Interviewer: The target is a homeodomain-like domain-containing protein from Hymenobacter, possibly just one domain of it: MVLTKSVHPDPGMEPLTREQQIEALRKNLTVADQEKICARHHIGRATYYRIIQAFDLKNKVMLDIVQLAEANKQAADQRAEQAAASLKKLL

The starting binder is a nanobody: QVQLQESGGGLVQAGGSLRLSCAASGRTYIPNEMGWFRQAPGTEREFVAAIILLIRLPYYADSVKGRFTISIDKAKNTVYLQMNSLKPEDTAVYYCAAGRNLLDPTTPKYWGQGTQVTVSS

A model of the two together, with the target as the first chain:
């Protein structure tokens, strides 16, 4: 599929497609996280995916999912930064 | 520690437009959300707009929805607020904010020093 480019954005300012947004969330969520969300909100796996596809931040389950993915991303970034700092000490 | 620097404020006629910029600096912290609050004299600071950085998803206060657009340049760590169809009621000091959840008052936030926007009738 050929996408029409926006008139305005520089690299790094382009909006994400919905599919790219969902992928960003999934990269930062594990199966254990999915099970935790489902148990917390008493929903099944199909409903979990349906909520992500709807992308409605007024939905409290969707907000919980996004916040968990954000927390995971921040933790991963902090570990990567610490690892880089430790490597520099060895050089 | 994140440092936030706003720019782009000024005086504009009602119906006009302004674009605010907020540059974030600091190597050790990437916030989950960045956004804008505003405060007019004699009022409490109120939420305007924010963007969830992981998914670049904007959200807005009802009073500005449809008129204001938030965007981000991730390469420059800079968030923009395009303000169109400005009204005298939009007159305020606009503050950039960064944090984990901007609408949760219990989470800590980093604040800029503010930029004045004045909309004359």
């Amino acid at each position: 599929m050929v996408l029409t480019k926006s008139v305005h954005p520089d690299p790094g300012m382009e909006p994400l497609t919905r599919e790219q947004q969902i992928e960003a969330l999934r990269k930062n969520l594990t199966v254990a996280d999915q099970e935790k969300i489902c148990a917390r909100h008493h929903i099944g796996r199909a409903t979990y995916y349906r909520i992500i596809q709807a992308f409605d931040l007024k939905n409290k389950v969707m907000l919980d999912i996004v916040q968990l993915a954000e927390a995971n991303k921040q933790a991963a970034d902090q570990r990567a930064e610490q690892a880089a700092a430790s490597l520099k000490k060895l050089l | 520690q994140v440092q936030l620097q706003e720019s782009g404020g000024g005086l504009v006629q009602a119906g006009g437009s302004l674009r605010l910029s907020c540059a974030a600096s600091g190597r050790t912290y990437i916030p989950n959300e960045m956004g804008w609050f505003r405060q007019a004299p004699g009022t409490e600071r109120e939420f305007v707009a924010a963007i969830i950085l992981l998914i670049r998803l904007p959200y807005y206060a009802d009073s500005v929805k449809g008129r204001f657009t938030i965007s981000i340049d991730k390469a420059k760590n800079t968030v923009y607020l395009q303000m169109n169809s400005l009204k005298p009621e939009d007159t305020a000091v606009y503050y950039c904010a960064a944090g984990r959840n901007l609408l949760d008052p219990t989470t800590p936030k980093y604040w800029g020093q503010g930029t004045q926007v004045t909309v004359s009738s």

Where is the site?

Designer: Mainly on the target's helices, around residues 21 to 28 and 63 to 81, plus nearby loops. Numbering runs sequentially along each chain, without an antibody scheme. All structures and outcomes here are computed predictions, untested by experiment.

Interviewer: What does Arg56Phe do in the binder's CDR2?

Designer: The starting design has no reliable pose, so Arg56 has no assignable partners. Predicted binding is essentially unchanged, and the placement remains uncertain.

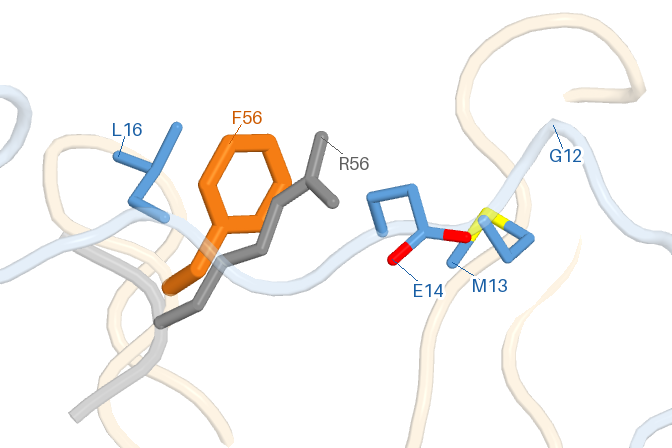
Arg56Phe near target Met13, Glu14 and Leu16, with the old side chain gray, the new one orange and target residues blue. The close-ups each come from a single predicted structure, whose polar contacts are dashed; some don't hold up in repeat predictions, and the text doesn't count them.

Interviewer: And Leu54Asp, in the same loop?

Designer: Leu54's partners are equally unclear. The mutation is expected to reduce affinity. The pose is still unsettled, so contacts cannot say why.

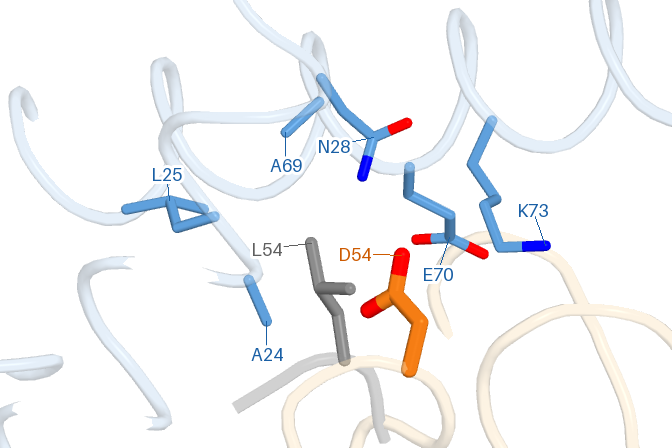
Leu54Asp with target Leu25, Ala69, Glu70 and Lys73.

Interviewer: What about Arg56Gln?

Designer: This again replaces the starting arginine, whose contacts are unknown. It is predicted to boost binding and becomes the current lead. A defined pose emerges, with Gln56 against target Leu16. Phenylalanine also removes the charge, so glutamine's size or polarity probably matters too.

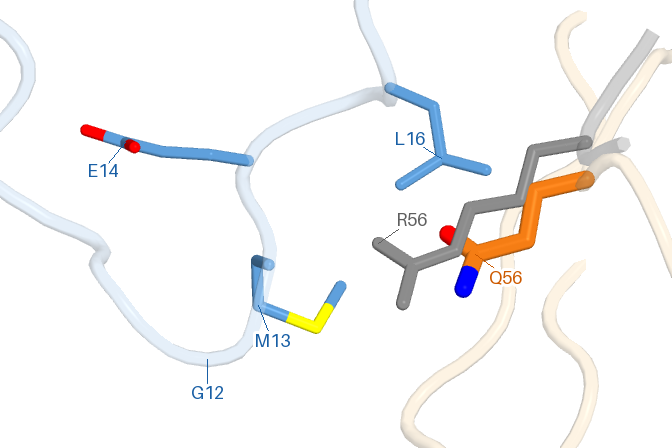
Arg56Gln beside target Met13, Glu14 and Leu16.

Interviewer: How does Glu33Gln fare in CDR1?

Designer: Glu33 lies near another negative charge, target Glu70. Expected affinity holds level, so the lead stays. Gln33 makes no lasting contact, and easing that repulsion apparently achieves little alone.

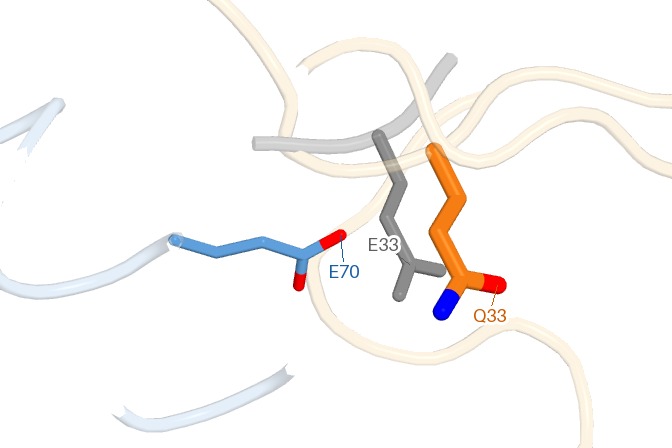
Glu33Gln and target Glu70.

Interviewer: And Tyr29Ser, also in CDR1?

Designer: Tyr29 only grazes target Gln74. The prediction is for similar binding. Ser29 rests on target Asp77, and both its backbone and binder Thr28 hydrogen-bond to target Glu81. Binder Ile30 leaves Asp77, however, so gains and losses may cancel.

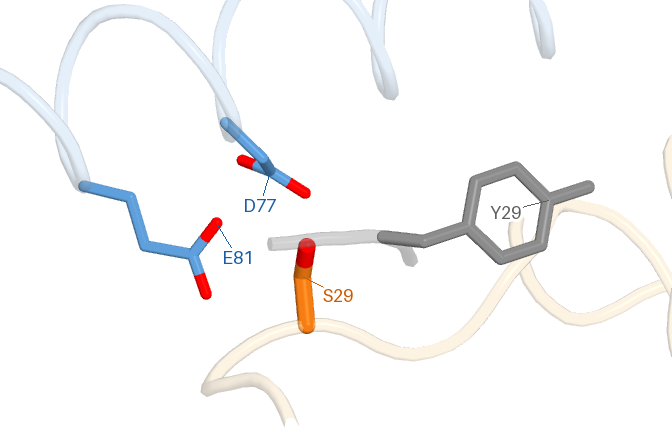
Tyr29Ser with target Asp77 and Glu81, the old binder overlaid on the new pose.

Interviewer: What happens with Ile55Arg in CDR2?

Designer: Ile55 nestles among target Gln21, Leu25, Phe55 and Val66, and its backbone hydrogen-bonds to Gln21. Arginine is predicted to diminish binding sharply. No dependable pose remains, plausibly because a long, charged side chain suits this largely hydrophobic pocket poorly.

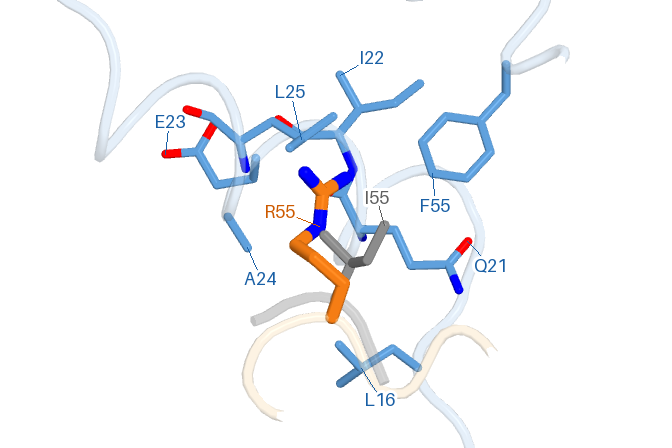
Ile55Arg overlaid on the earlier design's pose, with target Gln21, Leu25 and Phe55.

Interviewer: And Ile55Phe?

Designer: It replaces the same pocket-filling isoleucine, and is expected to reduce affinity greatly. Again the pose becomes uncertain. Phenylalanine is hydrophobic, so the pocket seems to select for size and shape as well.

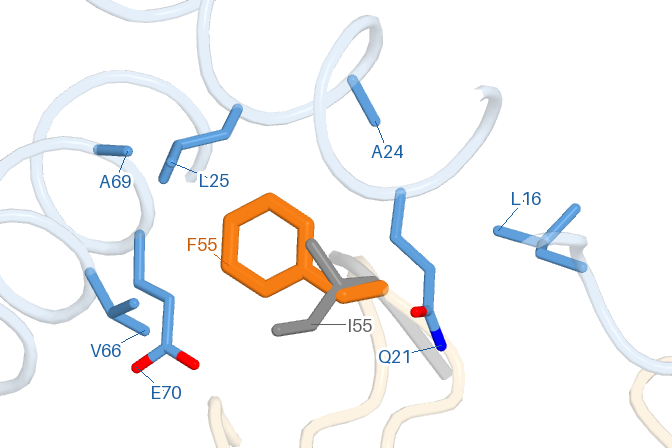
Ile55Phe among target Gln21, Leu25 and Val66.

Interviewer: What of Thr28Ser in CDR1?

Designer: Thr28 brushes target Gln78 and Glu81. Predicted binding hardly moves. Ser28 sits against Glu81, and threonine's methyl group appears dispensable.

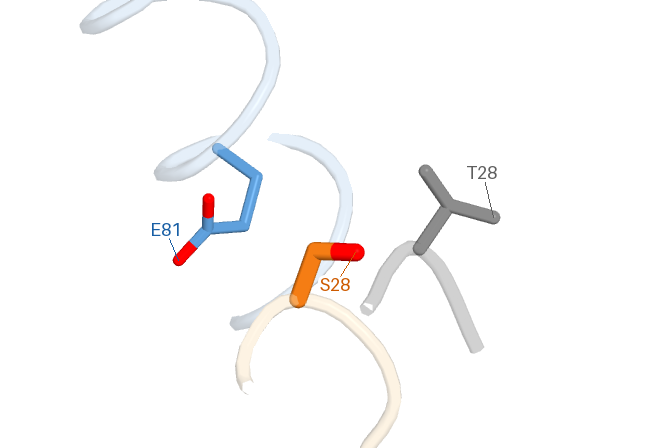
Thr28Ser beside target Glu81.

Interviewer: How about Ile52Arg in CDR2?

Designer: Ile52 lies against target Val66 and Glu70. This mutation is expected to enhance affinity substantially, and it joins Gln56 in the current lead. Arg52 keeps the Val66 contact and forms a salt bridge with Glu70, while binder Glu33 no longer crowds that charge. Since Glu33Gln changes little, the salt bridge is the likelier cause. Arginine suits such a mixed surface, offering a hydrocarbon stem and a positive tip.

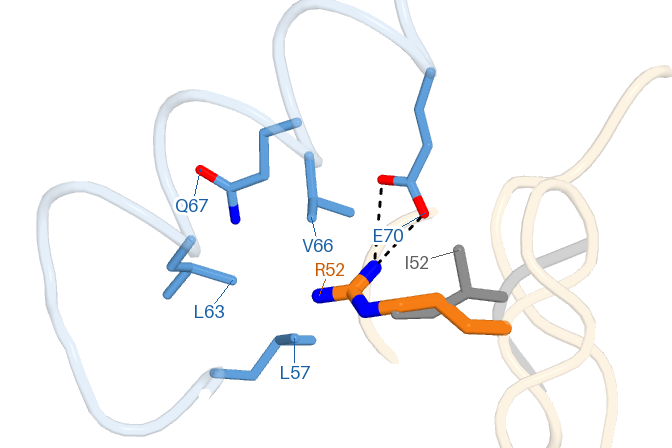
Ile52Arg with target Leu57, Val66 and Glu70.

Interviewer: Does Arg100Phe in CDR3 change anything?

Designer: Arg100 has only a glancing contact with target Gln74. Affinity is expected to stay comparable, leaving the lead in place. Phe100 leans on Gln74, but a ring against this polar residue seemingly adds little.

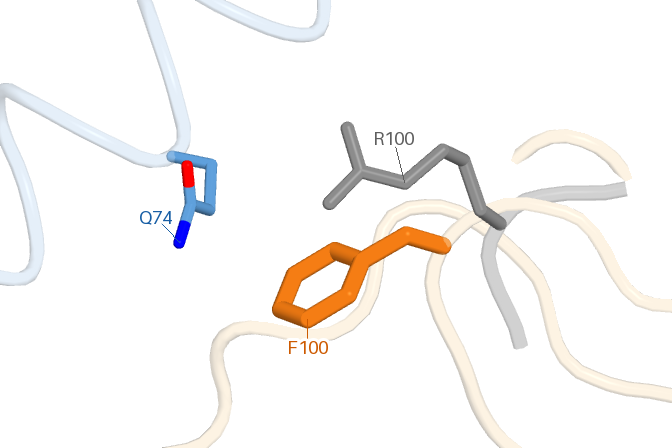
Arg100Phe next to target Gln74.

Interviewer: Back in CDR2, what about Leu54Ile?

Designer: In the current lead, Leu54 fits against target Ala69, Glu70 and Lys73. The swap is predicted to diminish binding severely. Ile54 loses Ala69, binder Arg52 comes off Val66, and binder Ile55 stops packing against Gln21. Branching closer to the backbone probably disturbs how the whole loop sits.

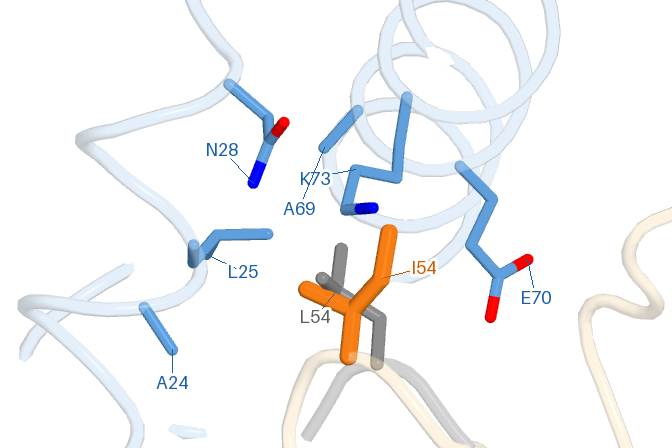
Leu54Ile with target Ala69, Glu70 and Lys73.

Interviewer: And Leu57Arg?

Designer: The binder's Leu57, in CDR2, touches the target's own Leu57. Here the mutation is expected to reduce affinity. Arg57 keeps that partner, but the pose moves: binder Leu54 leaves Lys73, and binder Ile30 loses its backbone hydrogen bond to Gln74. A charge may be unwelcome on this hydrophobic patch.

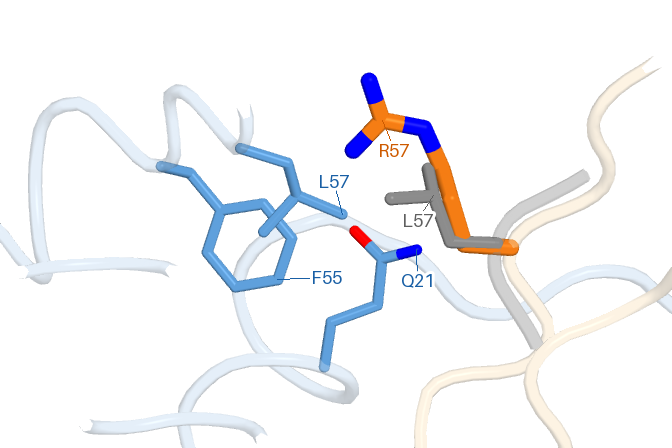
Leu57Arg near target Gln21, Phe55 and Leu57.

Interviewer: What does Ile55Trp do?

Designer: Ile55 still occupies the pocket lined by target Leu25, Phe55 and Val66. Tryptophan is predicted to diminish binding markedly. The binder shifts, and Trp55 trades Phe55, Val66 and Gln21 for Ala24, Asn28, Ala69, Glu70 and Lys73. Binder Gln56, Leu57 and Tyr59 gain contacts, while Ile30, Asn32 and Leu54 lose some. Like phenylalanine, it is probably too bulky for the pocket.

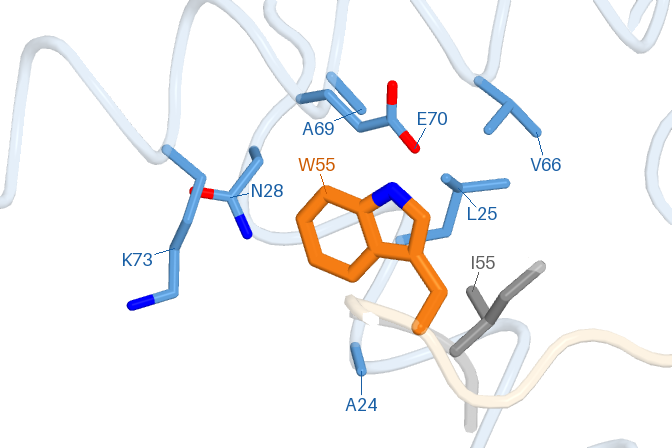
Ile55Trp with target Ala24, Leu25, Asn28, Val66 and Ala69.

Interviewer: How does Leu54Met compare?

Designer: Leu54's partners remain target Ala69, Glu70 and Lys73. Methionine is expected to reduce affinity. It keeps those partners and reaches Leu25, while binder Gln56 gains a backbone hydrogen bond to Gln21 and Ile55 loses packing there. The contacts don't clearly explain the drop, though leucine's shape may simply fit better.

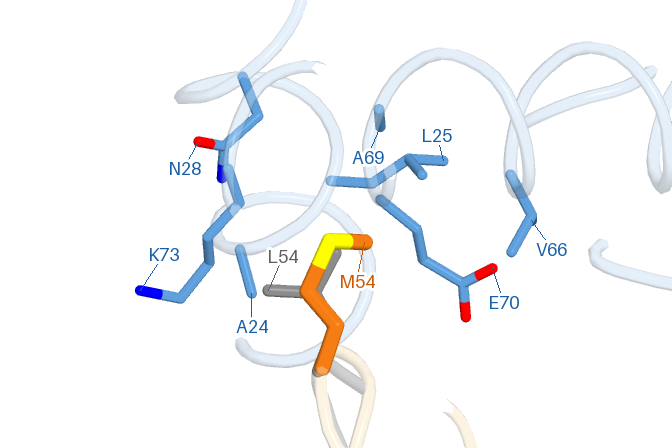
Leu54Met with target Leu25, Ala69, Glu70 and Lys73.

Interviewer: And Leu57Met?

Designer: This replaces the leucine facing target Leu57. No real change in binding is predicted, and the lead stands. Met57 retains that contact and adds target Phe55. Binder Ile30's bond to Gln74 disappears here too, so that loss alone is unlikely to explain the arginine result. An uncharged, hydrophobic side chain seems sufficient.

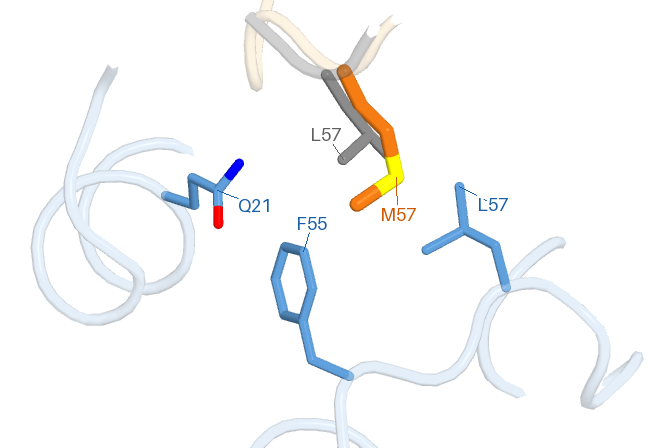
Leu57Met beside target Phe55 and Leu57.

Interviewer: What about Leu54Tyr?

Designer: Leu54 again starts against target Ala69, Glu70 and Lys73. Tyrosine is expected to reduce affinity considerably. It leaves Ala69 and hydrogen-bonds to Asp77 and the backbone of Lys73 and Gln74. The binder repositions, gaining contacts through Pro58, Tyr59 and Thr69 but losing Asn32's contact with Glu70 and the backbone bonds of Ile30 and Ile55. New hydrogen bonds apparently cannot repay a displaced loop.

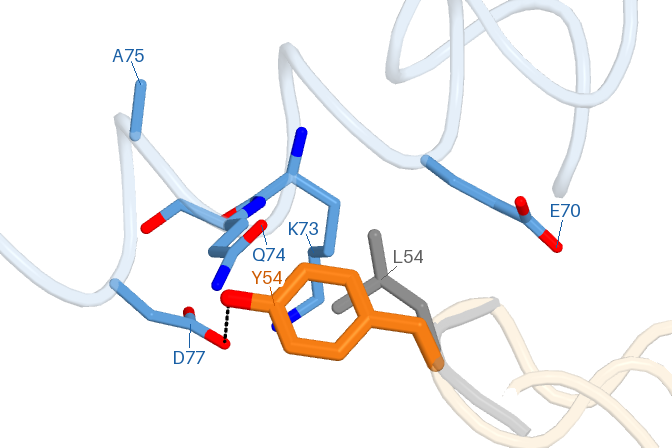
Leu54Tyr with target Lys73, Gln74 and Asp77, the old binder overlaid on the new pose.

Interviewer: And Pro31Val in CDR1?

Designer: Pro31 has no persistent contact with the target. The mutation is predicted to boost binding strongly and enters the current lead. Val31 makes no steady contact either, but binder Tyr29 now lies against target Asp77 and Glu81 and hydrogen-bonds to Glu81, while Ile30 gives up its bond to Gln74. The effect looks indirect: removing proline's backbone constraint may let the loop settle along the helix.

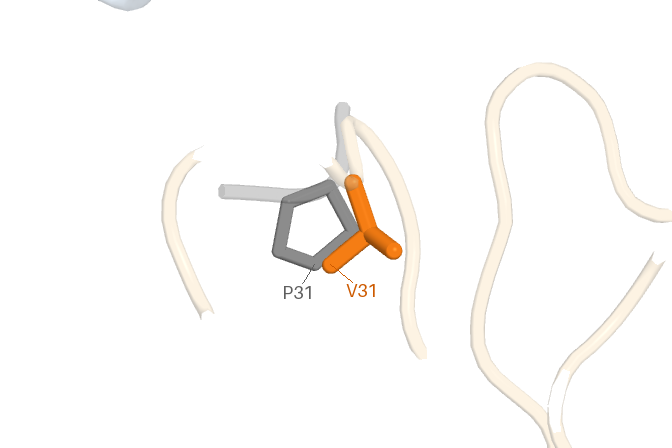
Pro31Val, with no target residue close enough to be drawn.

Interviewer: Which design comes out best overall?

Designer: Pro31Val/Ile52Arg/Arg56Gln, which has a confidently modelled interface and far stronger predicted binding than the start. Its sequence is: QVQLQESGGGLVQAGGSLRLSCAASGRTYIVNEMGWFRQAPGTEREFVAAIRLLIQLPYYADSVKGRFTISIDKAKNTVYLQMNSLKPEDTAVYYCAAGRNLLDPTTPKYWGQGTQVTVSS

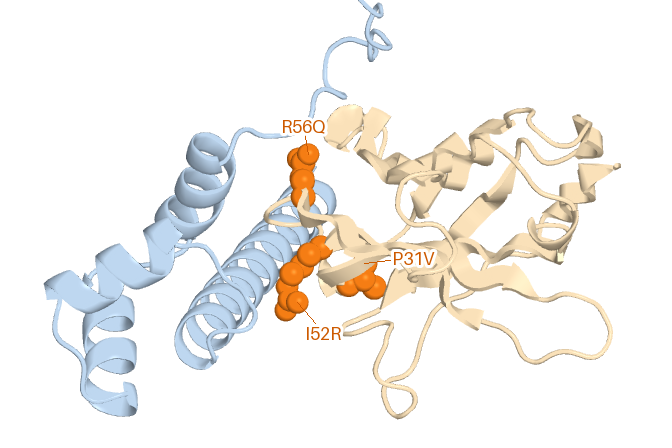
The whole final complex, with the target pale blue, the binder pale orange and side chains that differ from the start as orange spheres.

Interviewer: So what does this target want from a binder?

Designer: The predictions favor a closely fitted CDR2. That means Ile55 in the pocket of target Leu25, Phe55 and Val66, with its backbone bonded to Gln21, and Leu54 against Ala69, Glu70 and Lys73. Around them, they favor Arg52 pairing with target Glu70, glutamine at 56 beside target Leu16, and leucine or methionine at 57.

In CDR1 they favor valine over proline at 31, with Tyr29 along target Asp77, Gln78 and Glu81. Binder Arg27 forms a salt bridge with Glu81, Asn32 touches Glu70, and framework residues Asp73 and Tyr80 meet target Met13, though no mutation tests those binder positions.

They argue against aromatic rings or arginine at 55, arginine at 57, and every replacement tried at 54, even conservative ones. Across these designs, extra contacts are a poor trade when they unseat CDR2.